Sequence changes in a minibinder against UPF0235 protein GON01_06030

The target was the Sphingomonas UPF0235 protein GON01_06030.

Target sequence: MPAEPWSENADGLTLTVRVTPKASRTAIAGIVPLPDGRTALSIRLAAPPVEGAANAELAACLSKTLGIPKSAITLASGQTARVKTLRISGAFEALADQLRTTLER

Starting binder sequence: SEKVVEKFLDVIEDFVDLLDKYGLPRLAQAKWNKFVRRFMQAKNEEEQERVLQELKEEHERAKEELEKLQNQ

A model of the two together, with the target as the first chain:
């Protein structure tokens, strides 16, 4: 089993994502390796590569997937980068279980 | 090693987007699952290179097939 790209923090869950903008549709694709040896959750985004649009679509996608408000999702790093770190407030085990369930489909 | 991973990510993303653009999202997901799993299970860079080469070949074939259908 690949290393999960999420971990527990004080307020919930830290998630590493790799985004692909300008996709035909928004979809969570799965776990991928990164060149630096980490893993990331690969997410395709149906959003233009303009400032803020991809980040807004990313937040909307994760809000829907996890059943949480967008305000629970904070971009910790990677504002303009393809690899981003998110902090997601909530119960870690519930958030992690929802991510695992999503990846099983 | 870093270079092979970078190239793999580039090609798999292009291949899946091509399939999505032509209305084949289930096939796109199946190809993603197949190649990413094989790439992550590779024991060394030589196996990674083989997976990457197969992916490139499948991508090229799909592009040619879909372009033919578009030109009908």
């Amino acid at each position: 089993m690949p290393a999960e790209p999420w971990s527990e923090n004080a307020d919930g869950l830290t998630l590493t994502v790799r985004v692909t903008p300008k996709a035909s549709r928004t979809a969570i694709a799965g776990i991928v390796p990164l060149p630096d040896g980490r893993t990331a959750l690969s997410i395709r985004l149906a959003a233009p590569p303009v400032e803020g649009a991809a980040n807004a679509e990313l937040a909307a996608c994760l809000s829907k997937t996890l059943g949480i408000p967008k305000s629970a999702i904070t971009l910790a790093s990677g504002q303009t980068a393809r690899v981003k770190t998110l902090r997601i407030s909530g119960a870690f085990e519930a958030l992690a279980d929802q991510l695992r369930t999503t990846l099983e489909r | 090693s870093e270079k092979v991973v970078e190239k793999f990510l580039d090609v798999i993303e292009d291949f899946v987007d091509l399939l999505d653009k032509y209305g084949l999202p289930r096939l796109a997901q199946a190809k993603w699952n197949k190649f990413v799993r094989r790439f992550m299970q590779a024991k060394n860079e030589e196996e990674q290179e083989r997976v990457l080469q197969e992916l490139k070949e499948e991508h090229e074939r799909a592009k040619e097939e879909l372009e033919k259908l578009q030109n009908q």

All structures and binding outcomes described here were computed, and none was measured experimentally.

The first design carried Lys21Glu, and predicted binding stayed about level with that of the reference, meaning the best design so far, initially the starting binder. In the binder's first helix, lysine and glutamate alike only grazed the target's Ser24. With so little contact, the sign of the charge apparently mattered little.

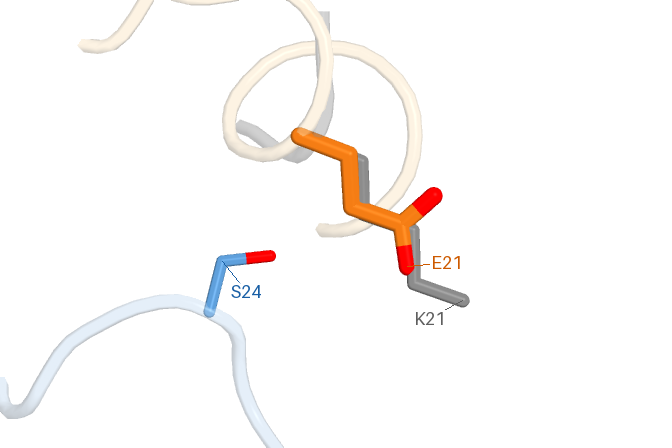
Lys21Glu beside target Ser24, with the old side chain in gray, the new one in orange and target residues in blue. These views use one predicted model apiece and draw its polar contacts as dashes; the text counts only contacts that most of the models share.

In silico, Glu6Ala with Met40Pro lowered affinity sharply. In the first helix, Ala6 kept only a trace of the glutamate's packing against the target's Pro35. In the second, Pro40 lost the methionine's contacts with target Pro2 and Pro33, and the hydrogen bond from binder Gln29 to the backbone of target Ala29 also disappeared. Proline lacks a backbone amide hydrogen and may have distorted the helix, although the two mutations were not tested separately.

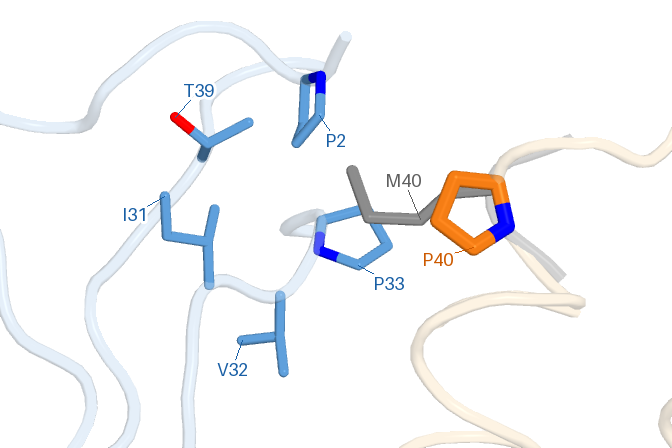
Met40Pro with target Pro2, Ile31, Val32, Pro33 and Thr39.

For Asn33Gly, the computed verdict on binding was essentially no change. Neither residue at this second-helix position made steady contact with the target. Binder Gln29 again lost its hydrogen bond to the target's Ala29 backbone, which suggested that this bond was dispensable.

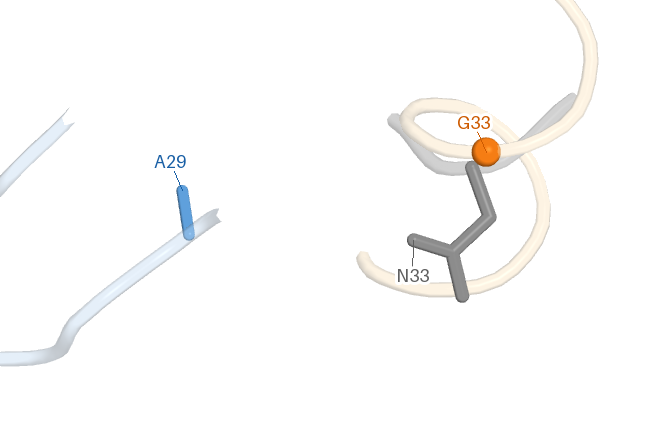
Asn33Gly near target Ala29.

Leu9Asp was predicted to weaken binding greatly. Leucine in the first helix had packed against the target's Arg18 and Val32, whereas aspartate formed salt bridges with target Arg18 and Arg82. Binder Glu13 lost its own bridge to Arg82, gaining one to target Arg44 and a contact with target Thr20. The new ion pairs presumably could not repay the loss of nonpolar packing and the cost of stripping water from a carboxylate.

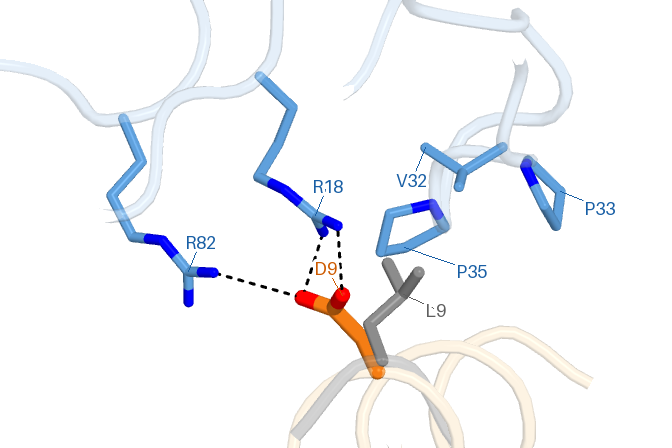
Leu9Asp among target Arg18, Val32, Pro33, Pro35 and Arg82.

Introducing Asp17Asn made little difference to modelled binding. The first-helix aspartate had hydrogen-bonded to the backbone of target Ser24, while asparagine merely brushed target Thr20, Pro21 and Ala23. Binder Asp20 gained a hydrogen bond to Ser24, which may have compensated.

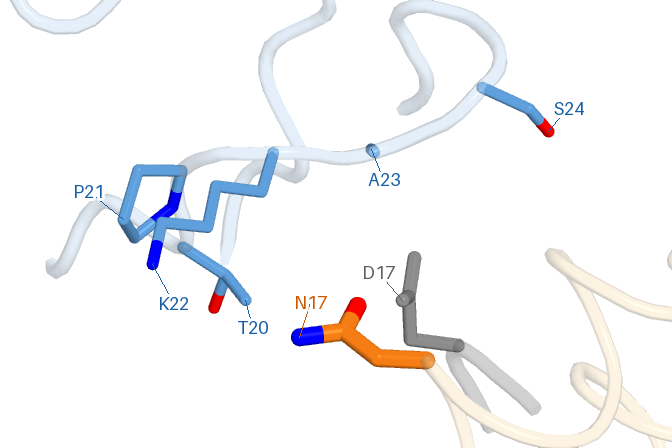
Asp17Asn with target Thr20, Pro21, Lys22, Ala23 and Ser24.

The design combining Leu9Phe and Val16Lys had a far lower predicted affinity than the reference. Phe9 retained contact with the target's Arg18 and Val32 and also reached its Ser42. Further along the first helix, Lys16 packed on target Arg44, as valine had, and added target Ala29, but brought a positive charge close to the arginine. Binder Glu13 gained contact with target Thr20, and binder Asp17 lost its bond to target Ser24. Charge repulsion, an ill-fitting ring or both could have been responsible.

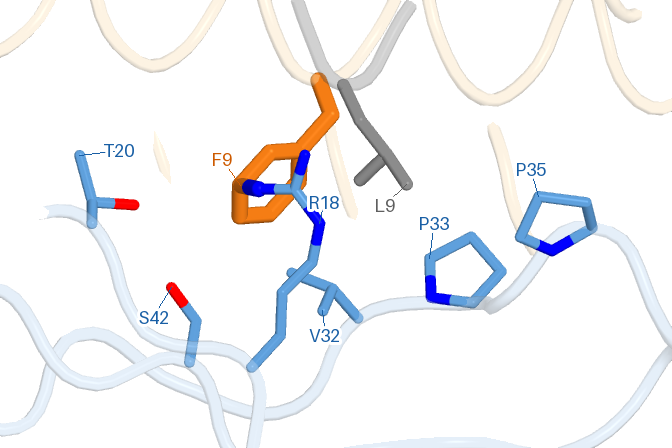
Leu9Phe among target Arg18, Thr20, Val32, Pro33, Pro35 and Ser42.

With Val5Asp, computed binding fell steeply. This first-helix valine had rested against the target's Pro33, Leu34 and Pro35, of which aspartate retained only Pro35. Binder Glu13 picked up a contact with target Thr20. The likely problem was a charged group facing nonpolar side chains that could not replace its hydrogen bonds to water.

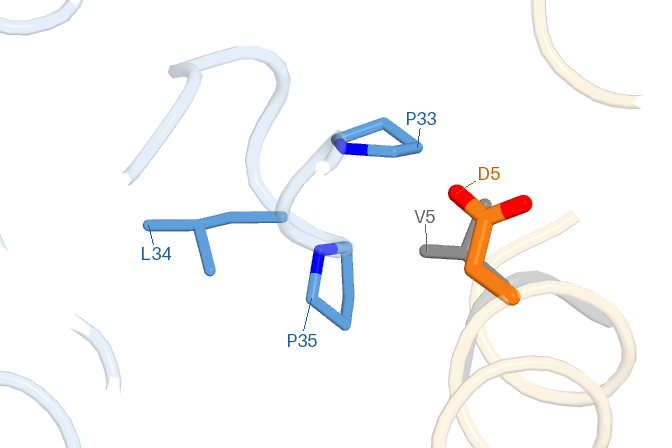
Val5Asp against target Pro33, Leu34 and Pro35.

In silico, Glu6Arg with Asp20Glu left affinity about where it was. Arg6 packed on target Pro35 much as glutamate had, so a long side chain of either charge seemed to serve. In the first helix, Asp20 had formed salt bridges with target Arg25 and Arg44. Glu20 kept the bridge to Arg44, packed against Arg25 and hydrogen-bonded to target Ser24, while binder Asp17 lost its bond to that serine's backbone. Retaining an acid near the arginines probably preserved much of the attraction.

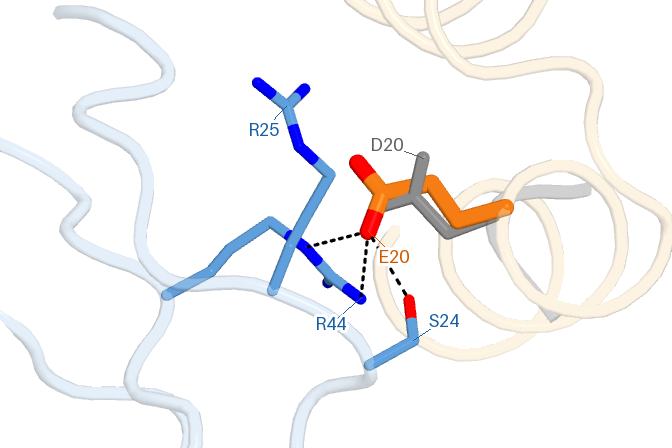
Asp20Glu with target Ser24, Arg25 and Arg44.

The predicted verdict for Asn33Gln was that binding held steady. Like asparagine and glycine, the longer amide found no lasting partner on the target, consistent with binder position 33 lying outside the interface.

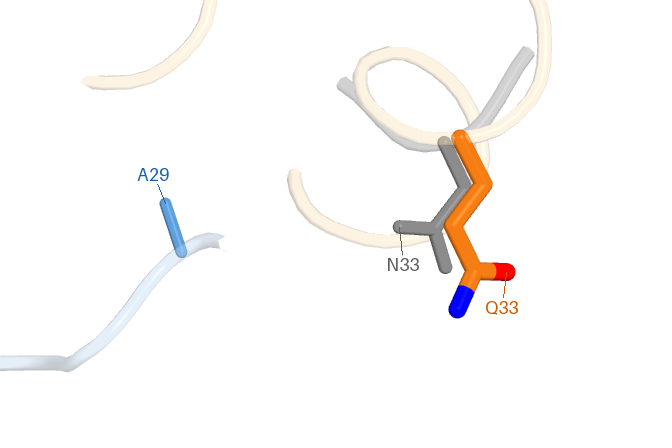
Asn33Gln near target Ala29.

Phe39Tyr was predicted to leave binding largely unchanged. Both second-helix rings packed against the target's Pro33. Aromatic faces pair well with proline, and the added hydroxyl apparently neither helped nor interfered.

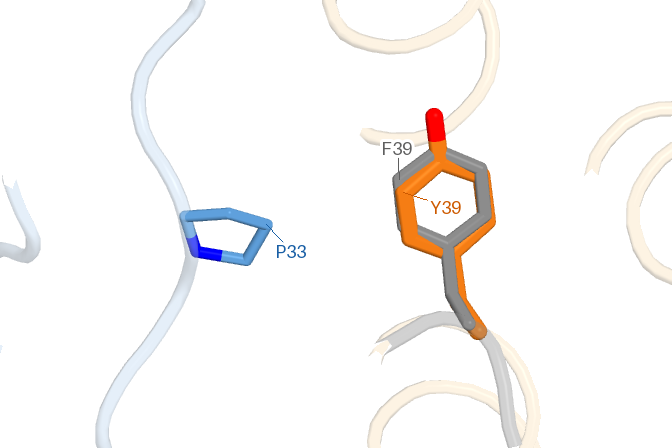
Phe39Tyr against target Pro33.

Placing Trp32Ser in the binder made modelled binding scarcely different. The second-helix tryptophan had packed on target Ala29, Val32 and Ser42 and hydrogen-bonded to the Ala29 backbone, yet serine made no steady contact. Binder Pro25 gained packing on target Arg25, and binder Asp17 lost its bond to target Ser24. These contacts did not readily explain the tolerance, but tryptophan may have offered little net benefit despite its size.

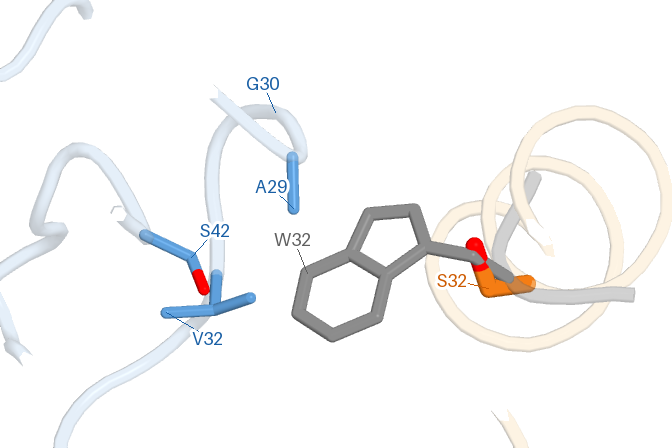
Trp32Ser with target Ala29, Gly30, Val32 and Ser42.

The predicted affinity of the Asp20Gly design was lower than that of the reference. Glycine gave up the salt bridges to target Arg25 and Arg44 and only skimmed target Ser24. Binder Asp17 lost its bond to that serine, while binder Met40 gained contact with target Ile31. Since glutamate had been tolerated at position 20, losing the negative charge was a plausible cause, perhaps compounded by glycine's poor helix propensity.

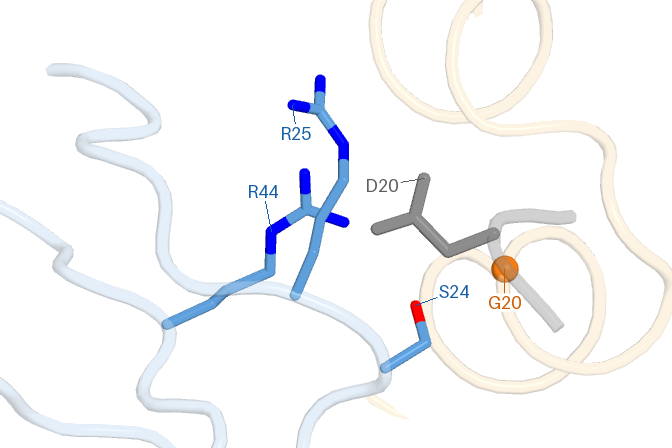
Asp20Gly with target Ser24, Arg25 and Arg44.

When Leu9Tyr and Asp20Trp were combined, predicted binding dropped drastically. The binder could not be placed on the target with confidence, so no new contacts could be assigned. Large rings had replaced both the leucine against target Arg18 and Val32 and the acid paired with target Arg25 and Arg44, and either change might have disrupted the fit.

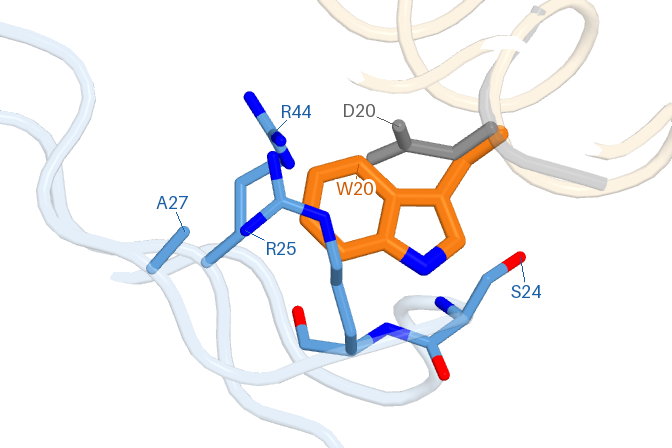
Asp20Trp, laid onto the earlier design's pose, with target Ser24, Arg25, Ala27 and Arg44.

In silico, Glu2Ala with Asp14Glu raised affinity, and this design became the reference, carrying both first-helix mutations forward. Ala2 packed on target Pro35, as glutamate had, while neither acid at binder position 14 made steady contact. The contacts at these positions thus offered no clear explanation. Alanine may have suited the nonpolar proline, and glutamate generally favors helices more than aspartate does, but neither mutation could be credited alone.

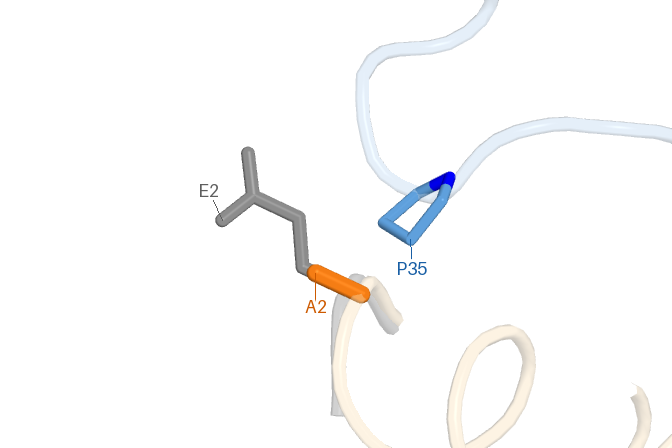
Glu2Ala beside target Pro35.

For Glu13Lys, the computed verdict was much poorer binding. In the new reference, this first-helix glutamate formed salt bridges with target Arg18 and Arg82 and a hydrogen bond with target Thr20. Lysine only packed on Thr20, and binder Asp17 also lost its hydrogen bonds to target Ser24. Reversing the charge probably turned attraction to the arginines into repulsion.

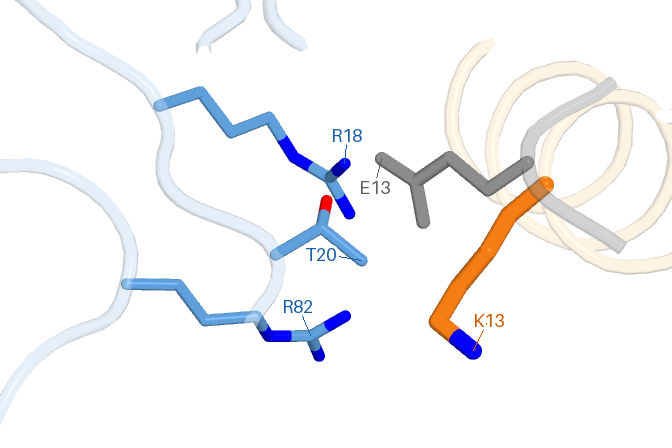
Glu13Lys with target Arg18, Thr20 and Arg82.

Leu9Tyr with Asp10Ala was predicted to weaken binding severely. Tyr9 kept the contacts with target Arg18 and Val32, and both packed on target Pro33 and hydrogen-bonded to its backbone. Next to it, Ala10 lost the aspartate's marginal contact with Arg18. The added contacts did not account for the decline. Every design with a ring at binder position 9 had fared badly, suggesting a poor fit, although each had also carried a second mutation.

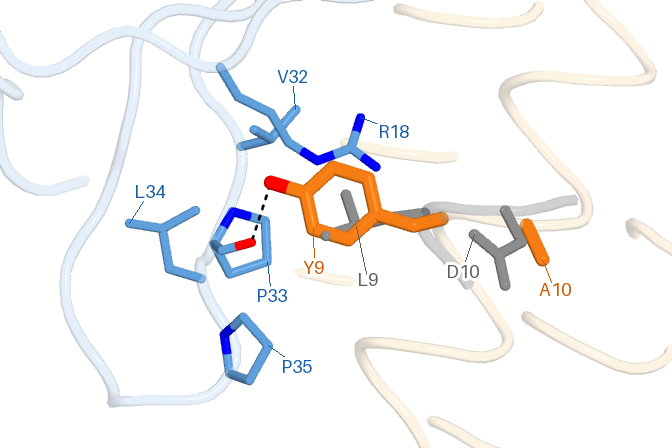
Leu9Tyr and Asp10Ala with target Arg18, Val32, Pro33, Leu34 and Pro35.

Adding Trp32Phe made modelled binding tighter, and the mutation was retained. In the reference, tryptophan packed on target Ala29 and Val32, and phenylalanine kept both contacts while adding target Gly30. The smaller ring may have lain more closely against this strand, where glycine leaves the backbone accessible. That would also fit the earlier serine result, with an imperfectly seated tryptophan worth little more than no ring at all.

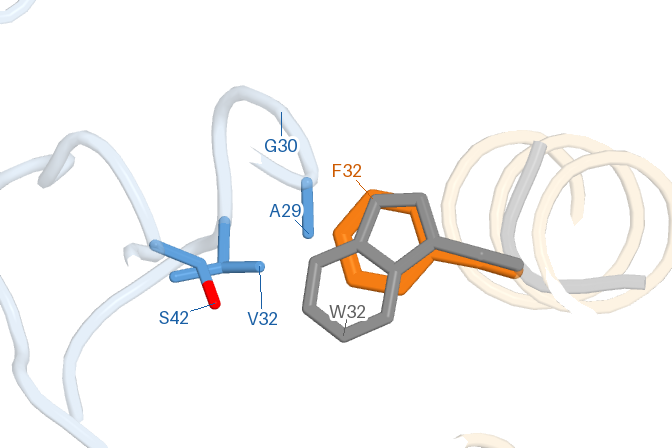
Trp32Phe with target Ala29, Gly30, Val32 and Ser42.

This design, carrying Glu2Ala, Asp14Glu and Trp32Phe, was the best overall. It was predicted to bind far better than the starting binder, and its interface was modelled with confidence.

Final binder sequence: SAKVVEKFLDVIEEFVDLLDKYGLPRLAQAKFNKFVRRFMQAKNEEEQERVLQELKEEHERAKEELEKLQNQ

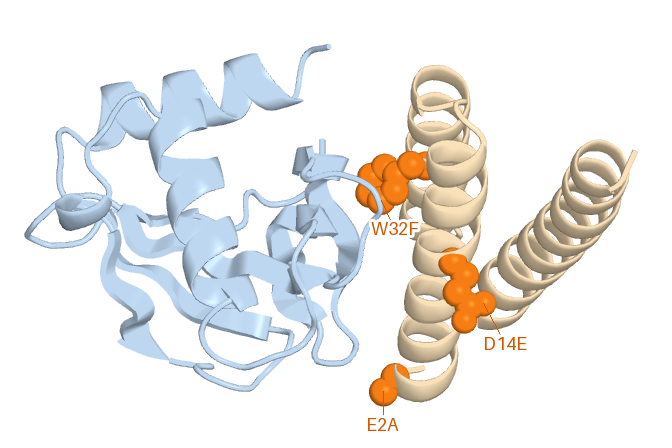
The whole final complex, with the target in pale blue, the binder in pale orange and side chains differing from the start as orange spheres.

Taken together, the predictions favored nonpolar side chains along the target's Ala29 to Pro35 stretch and acids facing its arginines. The nonpolar contacts came from binder Val5 on target Pro33 to Pro35, binder Leu9 on target Arg18 and Val32, and binder Phe32 on target Ala29, Gly30 and Val32. Binder Val36, Phe39 and Met40 completed this surface, with tyrosine also accepted at position 39. The favored acids were Glu13, facing target Arg18 and Arg82, and aspartate or probably glutamate at position 20, near target Arg25 and Arg44. Alanine at binder position 2 and glutamate at 14 were favored as a pair, while positions 17, 21 and 33 tolerated the mutations tried.

The predictions argued against aspartate at binder positions 5 and 9, even where it made new salt bridges, and against lysine at 13 and glycine at 20. On the weaker evidence of paired mutations, they also disfavored aromatic rings at 9, lysine at 16, tryptophan at 20 and proline at 40.